Scientist: What part of the target does the binder cover?

Colleague: The target is Dopa 4,5-dioxygenase from Agaricomycetes, and the site spans an arginine-rich helix, a largely hydrophobic loop, part of a strand and a loop near the C-terminus. Every structure and outcome we discuss is computed, and none rests on a binding measurement.

Scientist: Here is the target sequence: MAPQTDLEDVINSEIKEWHFHIYFHQNNAEELQAALELRDAVLRLRRDGAFVAVPLFRVNTGPQGPHPVGSYEIWVPSTSFASVYSYLCQNRGNLSIFVHPLTKEERKDHEIRNAWMGPSFPLDLTEVAVTRPEVPLQYPSLSTSVISE

And here is the starting design, a 93-residue minibinder: SKEARKALALLYRIQNLFQDEIEKAKSLDKAFEGIEKVLKKVEKEKLSKSEKKLVKKVKKVVKKSRKKAKKTGSEKVLLDLAMALNDIELDIN

Folding the sequences together gives this model.
């Protein structure tokens, strides 16, 4: 399969939103503490205007869905991707981070269109939908976004 | 402080329970039904002063979000709710 080079198709297929999943071994007290401190730092930086990033509600203290260890997820719009990536690669310490886009092809997003900061983990992809009816979109400062979960 | 840590621990538990309800819901209305059931159950617990104050703040933001959800029909209100809870979390710390 040749790479797509049609300009309109490339522009129209641009990824708008991303997930960053921070992993930690939940029974390692130092890793758990580091993961929670990193989450708090992200929250404070968003409040102070460094970037847009939204840690979602739950911190998993064990396997959940496709995630084989403790984890939490941060929703990031494409306009903040570079800032968040730059911050995380410098401040993650020893924590692994799994990065994937949000599209209608949820399984491909996790399996094929991903990136890892640090060592990767085997994910349980049977917990991930093959497709979804619409693309989730998060804009903390905008009211035009629609998110489906 | 000890009271702040109690409130923060309760907030984390509420956030986890909210996410569980959102993930299993098949509609925005069902998500809010689950969220409100969580709050009713938490209100029946023996709560400290700081925990009661926290639950009152959370109830206000959930009620506001549900009104906006009924008006707009937009699942974006769940993201706004997550951000509002994050703001409460930072105010405790």
């Amino acid at each position: 399969m040749a790479p797509q080079t049609d300009l309109e198709d490339v522009i129209n297929s641009e990824i708008k939103e991303w997930h960053f999943h921070i992993y930690f071994h939940q029974n390692n007290a130092e890793e758990l503490q580091a993961a929670l401190e990193l989450r708090d730092a992200v929250l404070r930086l968003r409040r102070d205007g460094a970037f847009v990033a939204v840690p979602l509600f739950r911190v998993n203290t064990g396997p959940q869905g496709p995630h084989p260890v403790g984890s939490y997820e941060i929703w990031v719009p494409s306009t903040s991707f570079a800032s968040v990536y730059s911050y995380l690669c410098q401040n993650r310490g020893n924590l692994s981070i799994f990065v994937h886009p949000l599209t209608k092809e949820e399984r491909k997003d996790h399996e094929i269109r991903n990136a890892w900061m640090g060592p990767s983990f085997p994910l349980d992809l049977t917990e991930v939908a093959v497709t979804r009816p619409e693309v989730p979109l998060q804009y903390p400062s905008l009211s035009t976004s629609v998110i489906s979960e | 402080s000890k009271e702040a840590r109690k409130a923060l621990a309760l907030l984390y538990r509420i956030q986890n329970l909210f996410q569980d309800e959102i993930e299993k819901a098949k509609s925005l209305d069902k998500a809010f039904e689950g969220i409100e059931k969580v709050l009713k159950k938490v209100e029946k617990e023996k709560l400290s002063k700081s925990e009661k104050k926290l639950v009152k703040k959370v109830k206000k933001v959930v009620k506001k979000s549900r009104k906006k959800a009924k008006k707009t029909g937009s699942e974006k209100v769940l993201l706004d709710l997550a951000m509002a809870l994050n703001d409460i979390e930072l105010d405790i710390n």

How does it sit?

Colleague: The binder's first and fourth helices gather around the target's Phe57. The first also reaches the target's Arg58, while the fourth runs along the target helix bearing Arg39, Leu43 and Arg47. All mutations are in the binder, and each variant is built on and compared with the best design so far.

Scientist: What happens with Asn16Gln+Met83Arg?

Colleague: Predicted binding is greatly reduced. Asn16, in the first helix, lies against the target's Arg58 and hydrogen-bonds to the backbone of its Val59, while Met83, in the fourth, rests on its Val54. The variant has no reliable pose. A longer amide may miss the backbone, or arginine may suit a hydrophobic contact poorly, but the two cannot be separated.

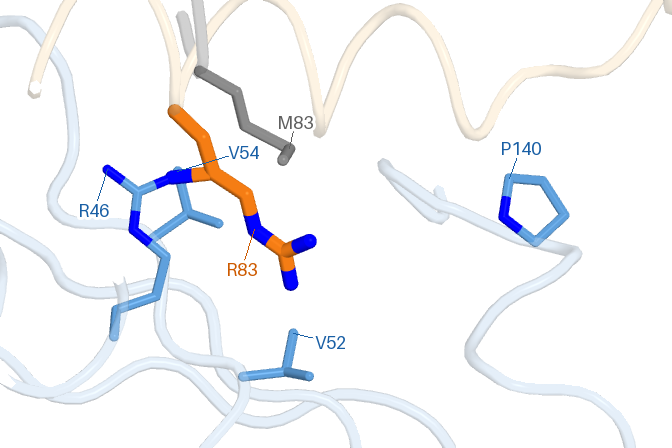
Met83Arg is shown with the old side chain in gray, the new one in orange, and target residues Arg46, Val52, Val54 and Pro140 in blue. Throughout, dashed lines are the polar contacts of just the one model drawn; a bond that most other predictions lack is treated as absent in the text.

Scientist: And Leu81Lys, in the fourth helix?

Colleague: That is predicted to be strongly deleterious. Leu81 is one of the side chains enclosing the target's Phe57, and with lysine the binder finds no convincing placement. Putting a charge into that hydrophobic cluster is probably costly.

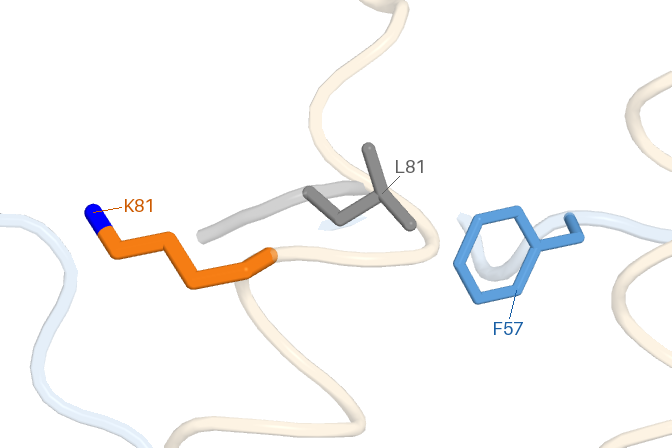
Leu81Lys is shown near target Phe57, with the variant laid onto the earlier design's pose.

Scientist: What about Glu75Ala, earlier in that helix?

Colleague: Predicted binding is greatly improved, making this the best design so far. Glu75 sits close to the target's Glu134, another negative charge. Alanine only grazes the target loop from Gln138 to Leu142, the pose shifts, and the binder's Leu79 leaves target Val54. With so little new contact, relief of repulsion is the likely explanation.

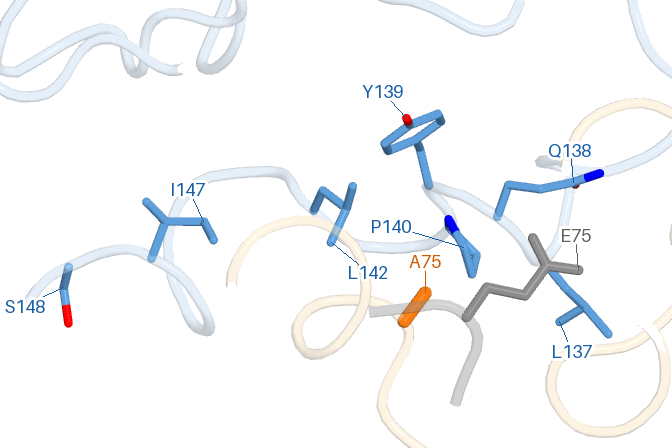
Glu75Ala is shown beside target residues including Gln138, Tyr139, Pro140 and Leu142.

Scientist: With Ala75 in place, how does Leu28Tyr+Leu78Phe fare?

Colleague: Predicted binding is sharply reduced. Position 28, in the second helix, has no lasting target contact with either residue. In the fourth helix, Leu78 brushes the target's Phe57, whereas phenylalanine lies against its Tyr139. That new contact does not explain the loss, though either ring might disturb the binder's own packing.

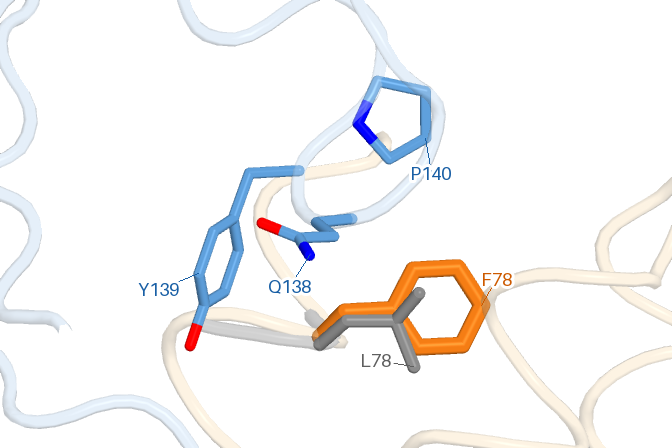
Leu78Phe is shown with target Gln138, Tyr139 and Pro140.

Scientist: What does Leu81Val+Asn93Glu do?

Colleague: The pair is predicted to be beneficial, and both mutations carry forward. Valine keeps leucine's contact with the target's Phe57. At the binder's C-terminus, Asn93 hydrogen-bonds to target Asp40; glutamate instead forms a salt bridge with target Arg44, despite the like charge of Asp40 nearby. The binder's Glu89 also gains contact with target Leu43. The salt bridge may help, but neither mutation can take sole credit.

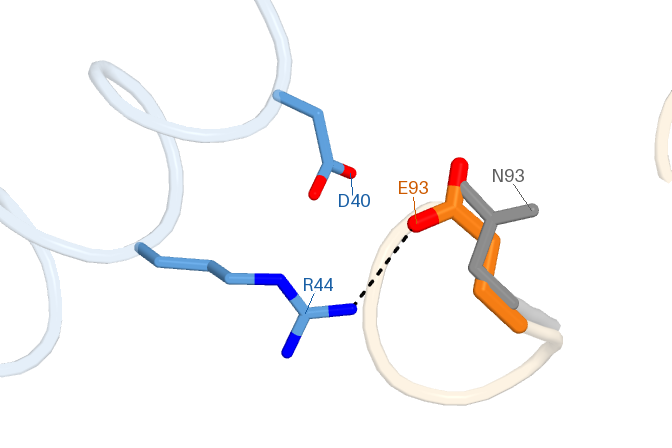
Asn93Glu is shown with target Asp40 and Arg44.

Scientist: How about Tyr12Gly+Leu78Ile?

Colleague: Predicted binding is improved, and this becomes the best design so far. Tyr12, in the first helix, only skims the target's Arg39, and glycine makes no steady contact. Ile78 settles against the target's Phe57, which leucine merely brushes. The branched side chain plausibly fits the ring more snugly, although removing the tyrosine could also contribute.

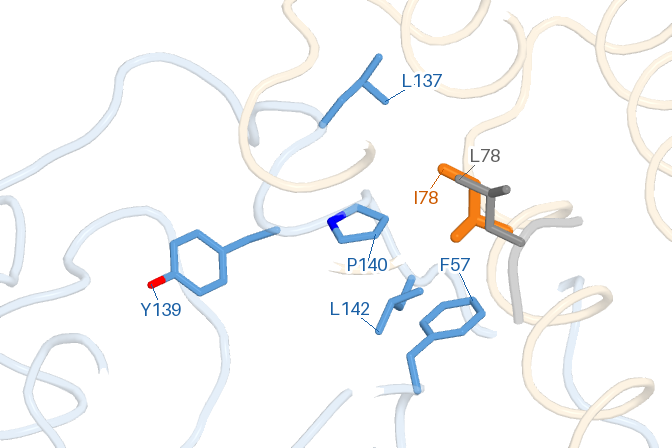
Leu78Ile is shown with target Phe57, Leu137, Tyr139, Pro140 and Leu142.

Scientist: What comes of Ala31Val+Glu93Gln?

Colleague: It is predicted to be essentially neutral, so neither mutation is kept. In the second helix, valine reaches the target's Leu142, where alanine has no steady contact. Gln93 trades the salt bridge and the nearby like charge for hydrogen bonds to both Asp40 and Arg44 of the target. Meanwhile, the binder's Gln19 loses its contact with target Phe57. Gains and losses may cancel, and position 93 may not need a charge.

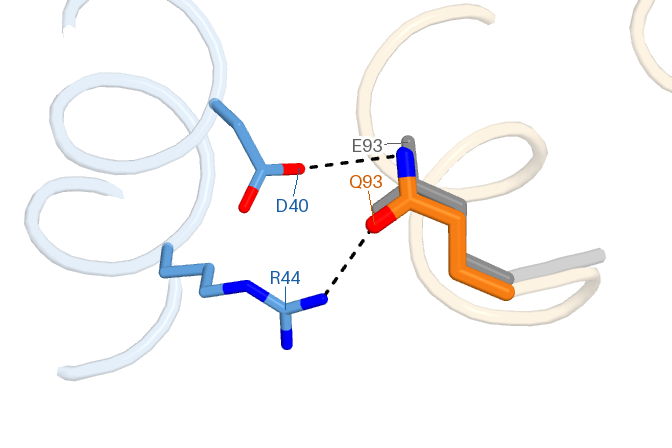
Glu93Gln is shown with target Asp40 and Arg44.

Scientist: And Val81Ser?

Colleague: Predicted binding is reduced, so valine stays. Valine sits against the target's Phe57, while serine hardly reaches it. A small polar side chain presumably leaves the ring less well covered.

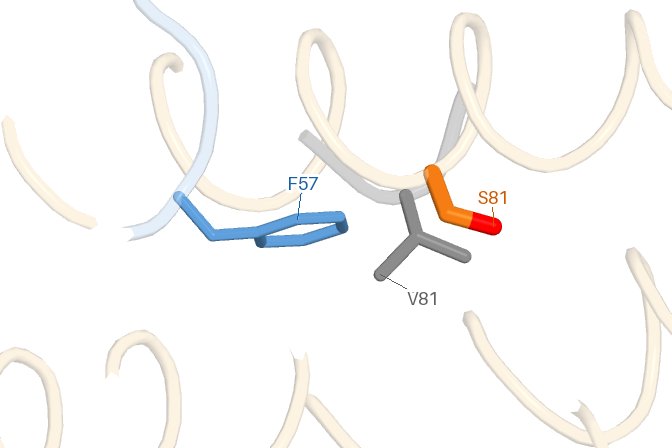
Val81Ser is shown beside target Phe57.

Scientist: What about Lys24His+Val81Tyr?

Colleague: This combination is predicted to be highly deleterious. Position 24, in the first helix, makes no persistent target contact before or after. Tyr81 loses valine's contact with the target's Phe57 and the pose shifts. The binder's Phe18 and Ile78 also come away from that ring, and its Glu89 leaves target Leu43. Tyrosine looks too bulky for the cluster, though an effect of the histidine cannot be excluded.

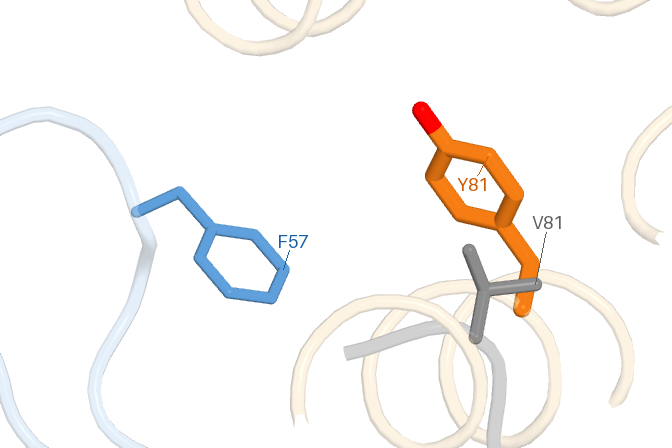
Val81Tyr is shown with target Phe57.

Scientist: How does Gln15Phe+Glu23Ala, both in the first helix, turn out?

Colleague: Predicted binding is much reduced. Phe15 contacts the target's Phe57 just as glutamine does, but Ala23 gives up the salt bridge to its Arg58. The binder's Asn16 stops leaning on that arginine, and its Ile22 and Ile78 lose target Phe57. New contacts appear, a backbone hydrogen bond from binder Met83 to target Arg46 and packing of binder Asp87 on target Arg47, but they evidently do not compensate. The missing salt bridge, crowding by the new ring, or both could be responsible.

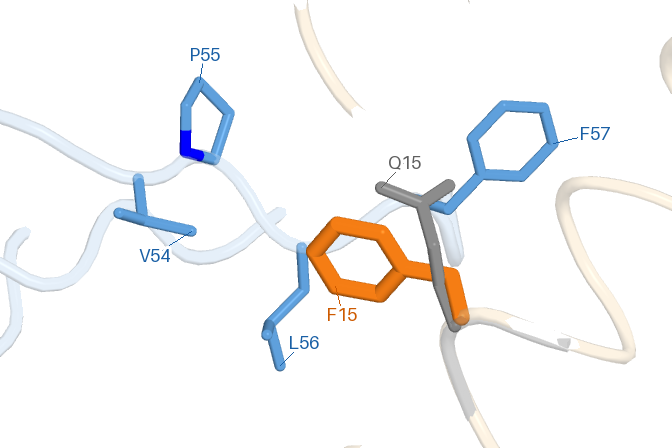
Gln15Phe is shown with target Val54, Pro55, Leu56 and Phe57, with the old binder laid onto the new pose.

Scientist: What is the effect of Lys76Arg?

Colleague: Predicted binding is about unchanged, and lysine remains. From the fourth helix, Lys76 lightly touches the target's Ser141 and Ser143, while arginine lies against its Tyr139. The charge is the same, and the extra contact seems to add little.

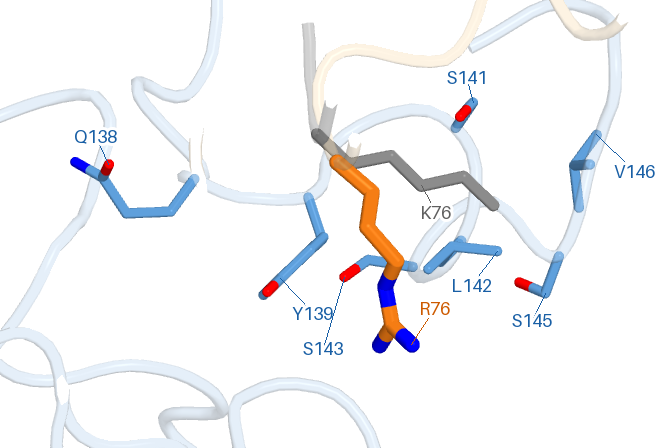
Lys76Arg is shown beside target residues including Tyr139, Ser141 and Ser143.

Scientist: And Glu89Ile, toward the end of that helix?

Colleague: There, predicted binding is reduced by a wide margin. Glu89 forms a salt bridge with the target's Arg39 and also rests against its Leu43. Isoleucine holds neither contact, despite being hydrophobic. Glutamate probably suits the spot because its methylene groups can meet the leucine while its carboxylate reaches the arginine.

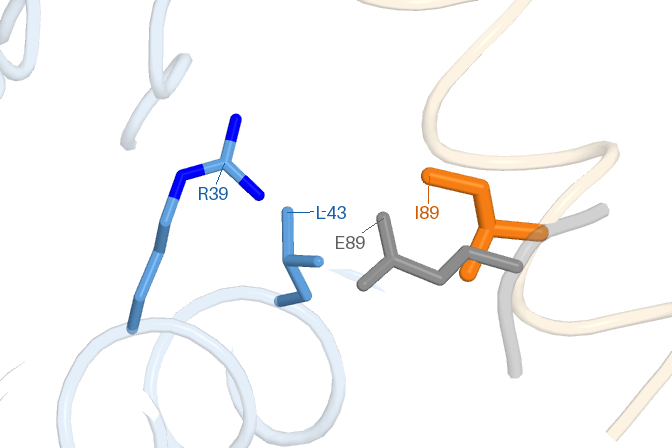
Glu89Ile is shown with target Arg39 and Leu43.

Scientist: What does Leu79Met give?

Colleague: It is predicted to be deleterious. Leu79, in the fourth helix, contacts the target's Trp75. Methionine keeps that contact and adds the target's Val54, Leu56 and Tyr139, so the contacts do not account for the result. Ordering a more flexible side chain may carry a cost, but that is conjecture.

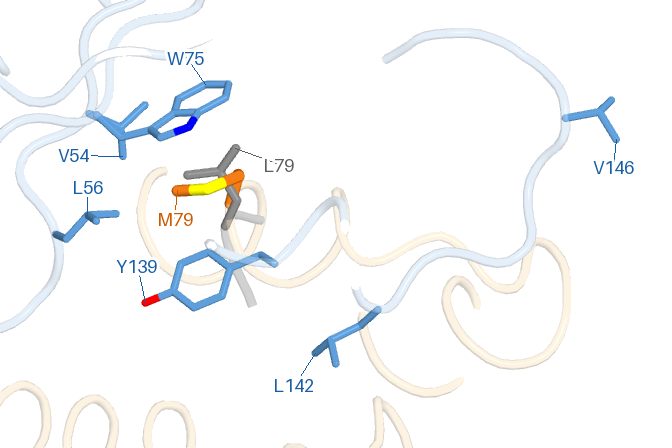
Leu79Met is shown among target residues including Val54, Leu56, Trp75 and Tyr139.

Scientist: How about Ala82Trp+Leu90Thr?

Colleague: Predicted binding is severely reduced. Both positions lie in the fourth helix, with Ala82 against the target's Phe57 and Leu90 among its Leu43, Arg44 and Arg47. No trustworthy pose emerges for the variant. Tryptophan may not fit where alanine does, and threonine offers less hydrophobic surface than leucine, so either could be at fault.

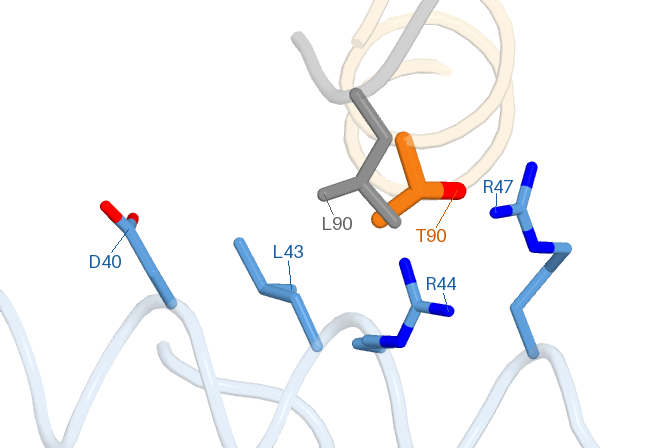
Leu90Thr is shown with target Asp40, Leu43, Arg44 and Arg47.

Scientist: And Lys26Arg+Asp87Tyr?

Colleague: Together they are predicted to be strongly deleterious. Position 26, in a binder loop, has no stable target contact either way. Asp87, in the fourth helix, forms a salt bridge with the target's Arg46; tyrosine instead lies against its Arg47 and hydrogen-bonds to that residue's backbone. The binder's Met83 gains target Leu43, but its Ile78, Glu89 and Leu90 lose their packing on target Phe57, Leu43 and Arg47, respectively. The tyrosine is the likelier cause, though it is not isolated.

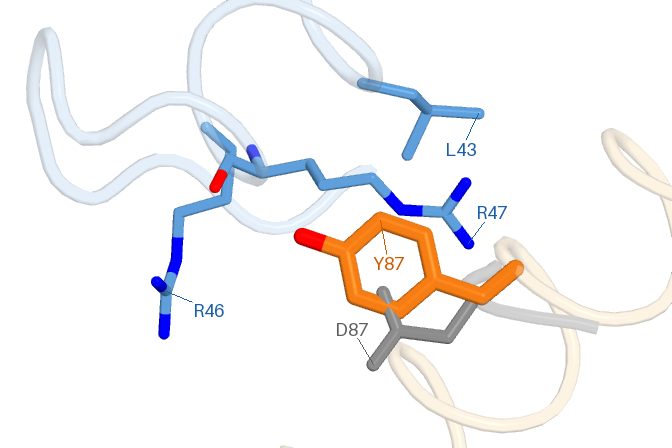
Asp87Tyr is shown with target Leu43, Arg46 and Arg47.

Scientist: Which design is best overall?

Colleague: The one carrying Tyr12Gly+Glu75Ala+Leu78Ile+Leu81Val+Asn93Glu. Its predicted binding is greatly improved over the start, and its interface is modelled with confidence.

Its sequence is: SKEARKALALLGRIQNLFQDEIEKAKSLDKAFEGIEKVLKKVEKEKLSKSEKKLVKKVKKVVKKSRKKAKKTGSAKVILDVAMALNDIELDIE

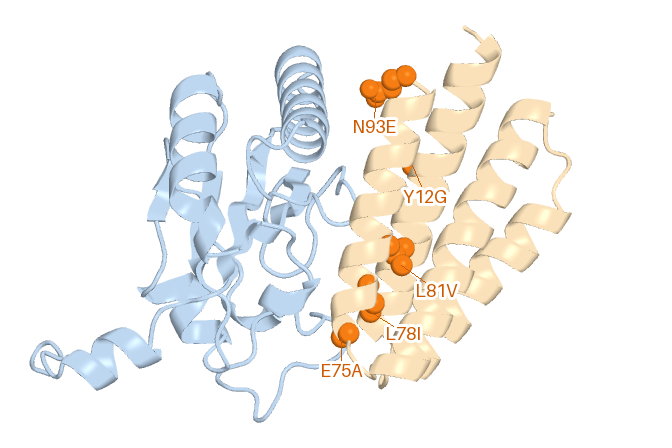
The final complex is shown with the target in pale blue, the binder in pale orange, and the side chains that differ from the start as orange spheres.

Scientist: So what does this target want from a binder?

Colleague: The predictions favor a snug, largely hydrophobic pocket around the target's Phe57, formed by the binder's Gln15, Phe18, Gln19, Ile22, Ile78, Val81, Ala82 and Leu85. Position 81 does best with an aliphatic side chain, and variants placing large aromatics in this pocket all fare poorly, though each carries a second mutation. Beside the pocket, the best design keeps Leu79 on target Trp75, Met83 on target Val54, Leu90 on target Leu43, and Asn86 hydrogen-bonded to the backbone of target Pro55.

The predictions also favor acidic side chains facing the target's arginines: Asp20 and Glu23 for Arg58, Asp87 for Arg46, Asp91 for Arg47, and Glu89 for Arg39, the last with the most direct support. Binder position 93, near target Arg44, appears to accept glutamate or glutamine, and position 75 does better with alanine than with an acid near target Glu134. The things to avoid are that charge clash, lysine or serine at binder position 81, and giving up the salt bridges from the helices for added hydrophobic bulk.